The site on hydrogenase maturation factor HypC poses a problem of mixed chemistry. Hydrophobic side chains lie among a histidine, glutamates and exposed backbone, so an antibody Fv has to cover greasy surface without stranding the polar groups beside it. Every structure and binding outcome here is a prediction, with no affinity measurement behind it.

Target sequence: MCLAIPAEVTKLLPDEMAIVSIDGVSKEISVALIEDLAVGDYVIIHVGYALTKIDPEEARRTLELLRELSTEGQGAAS

Starting Fv: VH: EVQLVQSGAEVKKPGSSVKVSCKASGGTFSNALASWVRQAPGQGLEWMGGIFADIGIINYAQKFQGRVTITADESTSTAYMELSSLRSEDTAVYYCARASLGPEIFALSSWGQGTLVTVSS VL: NFMLTQPHSVSESPGKTVTISCTRSSGSRITRNIYWYQQRPGSAPTTVIYRGDQRPSGVPDRFSGSIDSSSNSASLTISGLKTEDEADYYCQSIDSSHLVFVFGGGTKLTVL

Numbering runs sequentially along each chain rather than by an antibody scheme, and binder residues are marked heavy or light. In the starting model, heavy F52, I55 and L101 together cover target A4, H46, V47, Y49 and L51, and heavy N31 hydrogen-bonds to target H46. Heavy I105 and F106 rest on target L33. The light chain forms salt bridges to target E16 and E35 and hydrogen bonds to target A32, E35 and T52.

Round 1 tries heavy N31G in CDR-H1. Should this replacement be made, recognition of the target is predicted to continue essentially unaltered. Glycine gives up the asparagine's hydrogen bond and only grazes target H46 and V47, and the bond from the light S97 backbone to target T52 also goes. Heavy D54, however, picks up a hydrogen bond to target H46, which may compensate. The starting design remains the current lead.

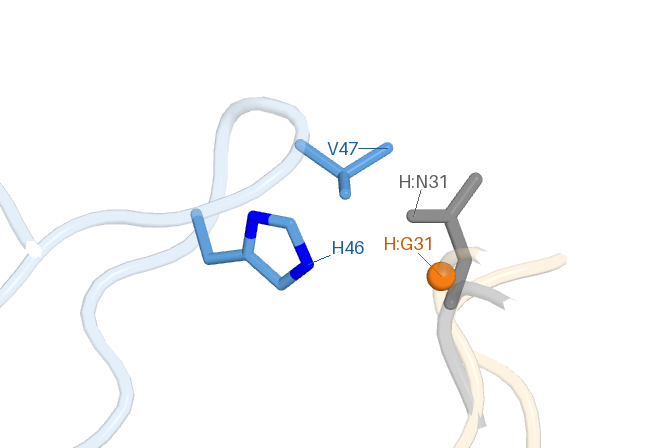
Heavy N31G beside target H46 and V47, with the old side chain in gray, the new residue in orange and the target residues in blue. Here and below, any dashes link polar atoms that lie close in one sampled model; the text goes by what most predictions agree on, which may be fewer bonds.

Round 2 makes heavy D54T in CDR-H2. Carrying it, the binder is impaired in predicted binding relative to the current lead. The aspartate only brushes target M1, C2 and H46, and the threonine variant cannot be placed reliably, so the contacts do not explain the loss. Perhaps a carboxylate suits the neighborhood of the histidine better than a branched, neutral side chain does. The aspartate stays.

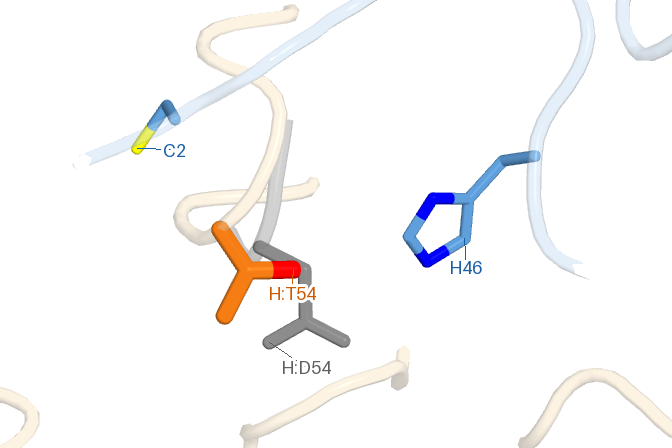
Heavy D54T with target C2 and H46.

In round 3, heavy L101W yields a binder expected to grip the target less firmly than the current lead. This CDR-H3 leucine lies against target V47, Y49 and L51, a hydrophobic patch well matched to an aliphatic side chain. With tryptophan, no dependable binding arrangement emerges. The indole is plausibly too large for the space, and leucine is retained.

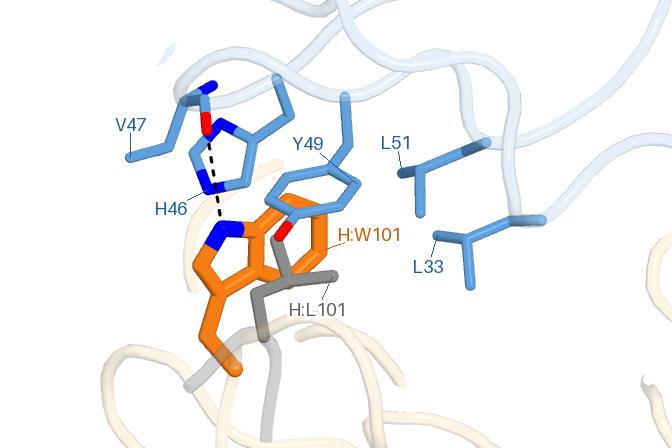
Heavy L101W with target L33, H46, V47, Y49 and L51.

Round 4 places light R32K in the current lead, which leaves computed binding about where it was. The CDR-L1 arginine forms a salt bridge with target E16, whereas the shorter lysine keeps the charge but hardly reaches the glutamate. This particular bridge seems to contribute little, possibly because light R51 also pairs with target E16. The replacement is not adopted.

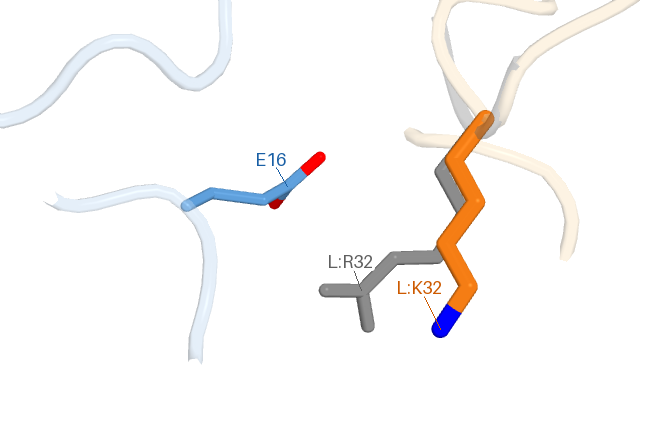
Light R32K with target E16.

The heavy D54M variant of round 5 is predicted to be less able to bind than the current lead. A long, uncharged side chain replaces the aspartate at the fringe of target M1, C2 and H46, and the resulting complex is too uncertain to read. Threonine and methionine differ in shape but both lack the carboxylate, which suggests that this group is what matters. The lead is unchanged.

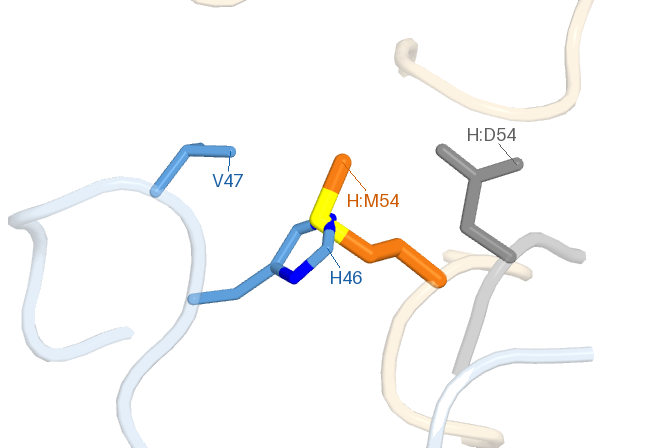
Heavy D54M, laid onto the earlier design's pose, with target H46 and V47.

Round 6 combines heavy I105T with light R51K/I94T. Set against the current lead, the modelled affinity comes out far behind. Beforehand, heavy I105 sits on target L33, light R51 in CDR-L2 bridges to target E16 and hydrogen-bonds to the target A32 backbone, and light I94 in CDR-L3 skims target L33 and E35. The variant has no trustworthy placement. Threonine may be too polar for the target leucine, and lysine may not reproduce the spread of arginine's bonds, but no single replacement can be blamed. None is kept.

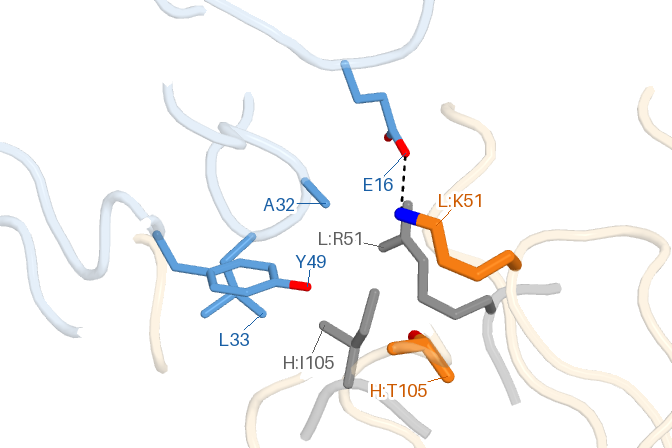
Light R51K and heavy I105T with target E16, A32, L33 and Y49.

Round 7 brings together heavy N31G/I105L and light H98N. With these made, recognition is expected to continue much as in the current lead. Glycine again loses the hydrogen bond to target H46, and heavy D54 again supplies one. Leucine at heavy 105 keeps the contact with target L33 and extends to target A32 and Y49, while light 98 in CDR-L3 scarcely meets target T52 as either residue. The broader packing brings no net gain in this combination, and the set is left aside.

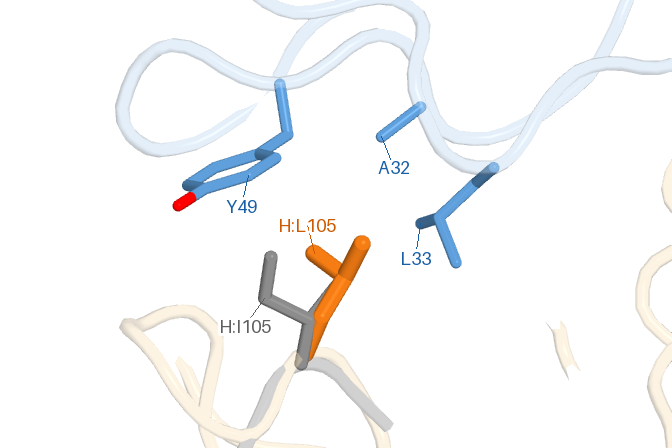
Heavy I105L with target A32, L33 and Y49.

Carrying heavy F52I/F106S and light S96D in round 8, the binder is greatly impaired in predicted binding relative to the current lead. In the lead, heavy F52 covers target H46 and L51, and heavy F106 covers target L33. Light S96 in CDR-L3 nestles against target I34, hydrogen-bonds to the target E35 backbone and uses its own backbone to bond to target T52. The variant's contacts cannot be assigned with confidence. Lost hydrophobic cover and a new negative charge near target E35 are both plausible causes, which this round cannot separate. The set is discarded.

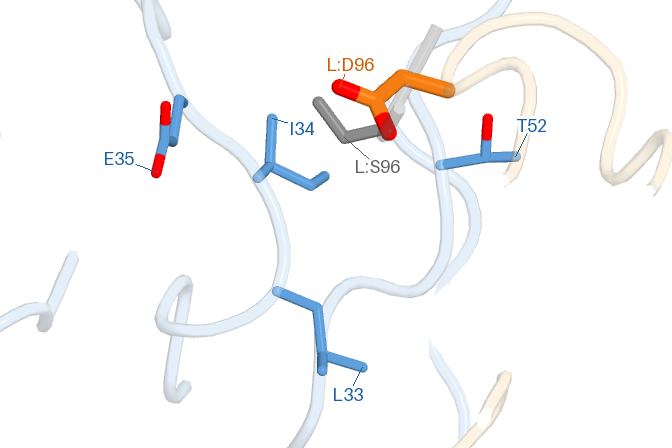
Light S96D with target L33, I34, E35 and T52.

In round 9, heavy I105L with light T31S/Q54N yields a binder modelled to grip the target more firmly than the current lead. The leucine adds target Y49 to the isoleucine's contact with target L33. Serine at light 31 in CDR-L1 still lies against target E35 and now hydrogen-bonds to it. Light 54 in CDR-L2 has no lasting contact before or after, and heavy L101 slips off target V47. The new packing and hydrogen bond may both help, but neither is isolated, and heavy I105L also belongs to the neutral set of round 7. This variant becomes the current lead.

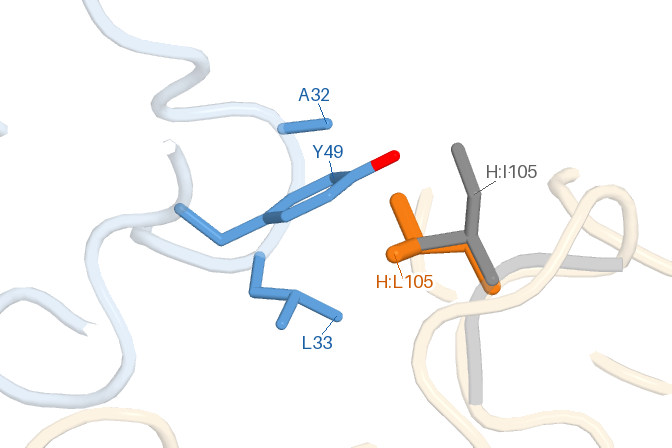
Heavy I105L shown against target A32, L33 and Y49.

Round 10 puts heavy S109D into the current lead, and it shifts computed binding favorably. Neither serine nor aspartate at this CDR-H3 position stays in touch with the target, so the contacts offer no explanation. An effect on loop shape or overall charge is conceivable. The replacement is carried forward.

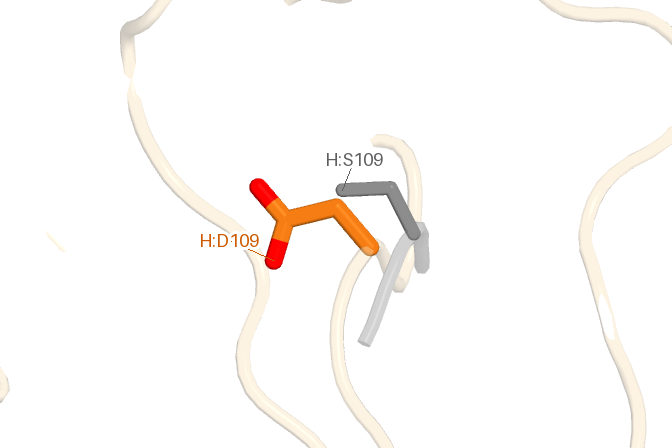
Heavy S109D, with no target residue near enough to be drawn.

Round 11 returns to heavy N31G, and the variant is predicted to be less able to bind than the current lead. Here the asparagine both hydrogen-bonds to target H46 and leans on target V47, while glycine merely grazes target H46. Heavy I55 gains contact with target C2 and heavy L101 with target V47, but light N33 loses its packing against target L33 and light S97 its bond to target T52. Unlike in rounds 1 and 7, no new bond to the histidine appears, which may be why the same replacement now has a cost. Asparagine stays.

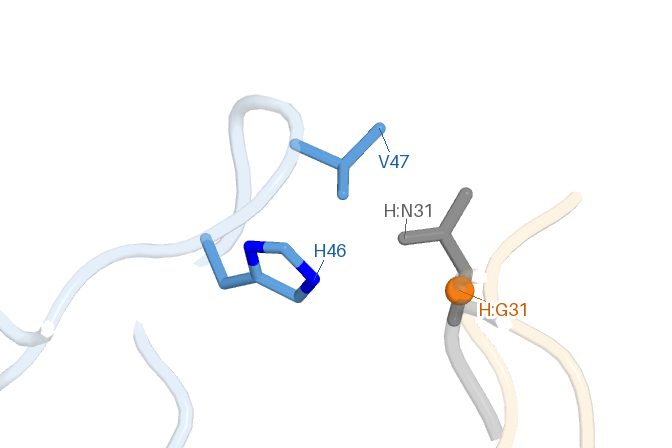
Heavy N31G with target H46 and V47.

Round 12 tests heavy I55T/I57R/L105V, whose predicted affinity falls far behind that of the current lead. In the lead's CDR-H2, heavy I55 rests on target A4 and H46 and heavy I57 just reaches target I44, while heavy L105 spans target L33 and Y49. The variant settles into no credible complex. Making the isoleucines polar or charged and shortening the leucine probably erodes the hydrophobic contact, though the share of each is unknown. The lead stands.

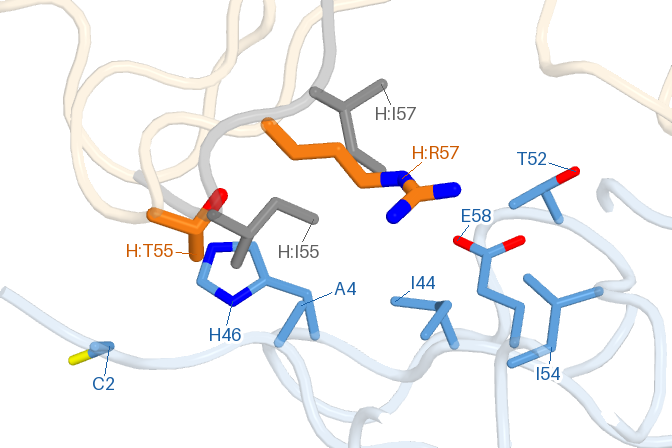
Heavy I55T/I57R with target residues including C2, A4, I44 and H46.

Round 13 tries heavy F106L in CDR-H3. Should it be made, recognition is predicted to improve over the current lead. Leucine sits on target L33 as phenylalanine does, and the differences appear elsewhere. Heavy I57 meets target A4 and heavy L101 gains target H46 and V47, while heavy F52 leaves target H46. The smaller side chain may let the heavy loops seat more closely while still covering the target leucine. This variant becomes the current lead.

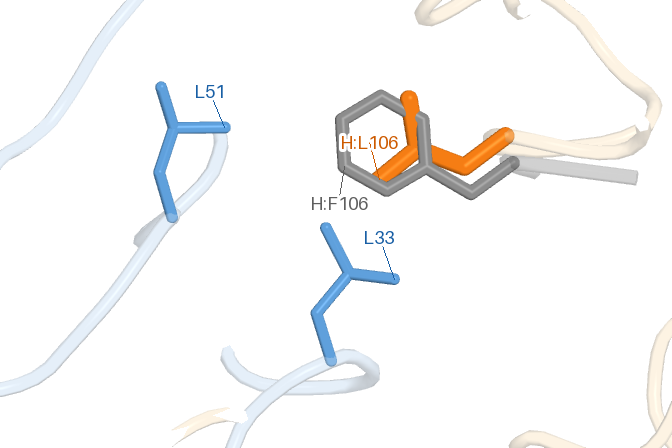
Heavy F106L with target L33 and L51.

In round 14, light N33L, placed in the current lead, shifts modelled binding unfavorably. This CDR-L1 asparagine lies against target L33 and hydrogen-bonds to its backbone, and leucine preserves only the packing. Heavy L105 gains target A32, but the hydrogen bonds from heavy N31 to target H46 and from light R51 to the target A32 backbone disappear, as does the contact of heavy I57 with target A4. The amide seems to help hold the wider interface in register, and it is retained.

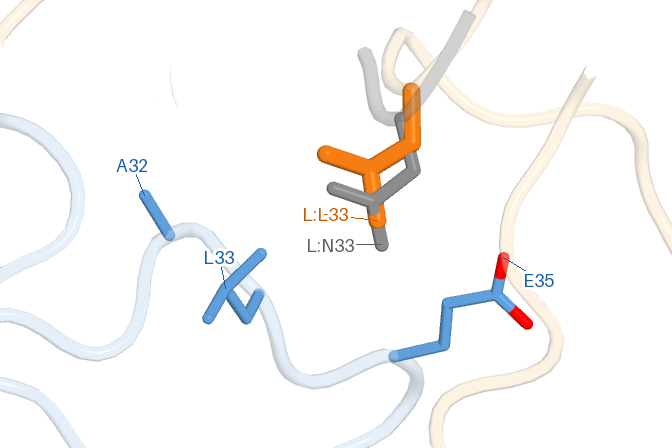
Light N33L with target A32, L33 and E35.

The heavy D54S variant of round 15 is expected to bind less well than the current lead. By now the aspartate hydrogen-bonds to target H46, and its backbone pairs with that of target C2. Serine keeps neither bond and only skims the histidine. Heavy F52 regains target H46, but heavy N31, I57 and L101 lose their packing against target V47, A4 and H46 respectively. As with threonine and methionine, the missing carboxylate is the likeliest cause, and the replacement is dropped.

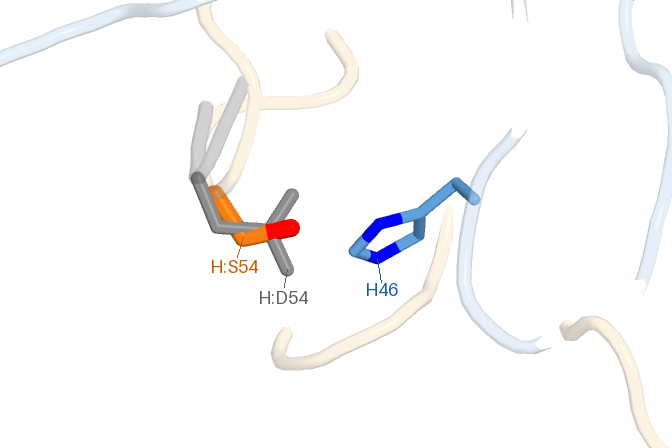
Heavy D54S with target H46.

The best design overall is the lead from round 13, carrying heavy I105L/F106L/S109D and light T31S/Q54N. Its predicted binding is far better than that of the starting Fv, and its interface is modelled with moderate confidence.

Final Fv: VH: EVQLVQSGAEVKKPGSSVKVSCKASGGTFSNALASWVRQAPGQGLEWMGGIFADIGIINYAQKFQGRVTITADESTSTAYMELSSLRSEDTAVYYCARASLGPELLALDSWGQGTLVTVSS VL: NFMLTQPHSVSESPGKTVTISCTRSSGSRISRNIYWYQQRPGSAPTTVIYRGDNRPSGVPDRFSGSIDSSSNSASLTISGLKTEDEADYYCQSIDSSHLVFVFGGGTKLTVL

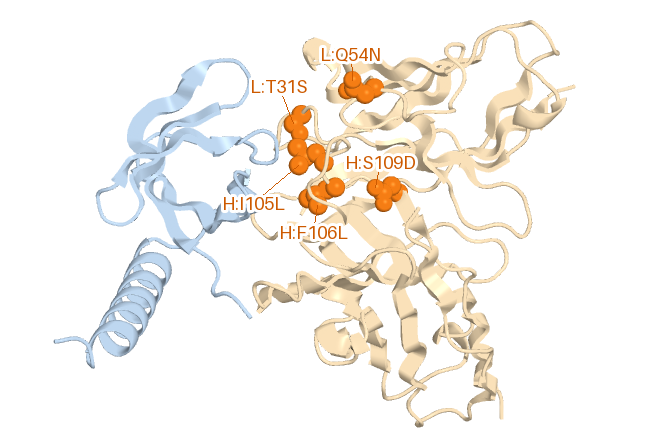
The whole final complex, with the target in pale blue, the binder in pale orange and the side chains that differ from the start as orange spheres.

Against HypC, the predictions favor a hydrophobic center built largely from medium-sized aliphatic side chains. Leucines at heavy 101, 105 and 106 cover target L33, V47, Y49 and L51, supported by heavy F52 on target L51 and by heavy I55 and I57 near the target's N-terminus. Single replacements favor leucine over tryptophan at heavy 101 and over phenylalanine at heavy 106, while the other preferences in this patch rest on grouped changes.

Around that center, the predictions favor specific polar partners: aspartate at heavy 54 and asparagine at heavy 31 for target H46, and asparagine at light 33 for the target L33 backbone. The best model also has light R24 and R51 pairing with target E35 and E16, and serines at light 31, 96 and 97 bonding around target E35 and T52, though none of these is tested alone. Light 32 tolerates lysine, and aspartate at heavy 109 is favored without any steady contact.

The predictions disfavor removing the heavy 54 carboxylate, putting a bulky ring at heavy 101 and trading the light 33 amide for a hydrocarbon. Glycine at heavy 31 is at best neutral. The largest predicted losses come from combinations that put polar or charged side chains into the heavy chain's hydrophobic patch.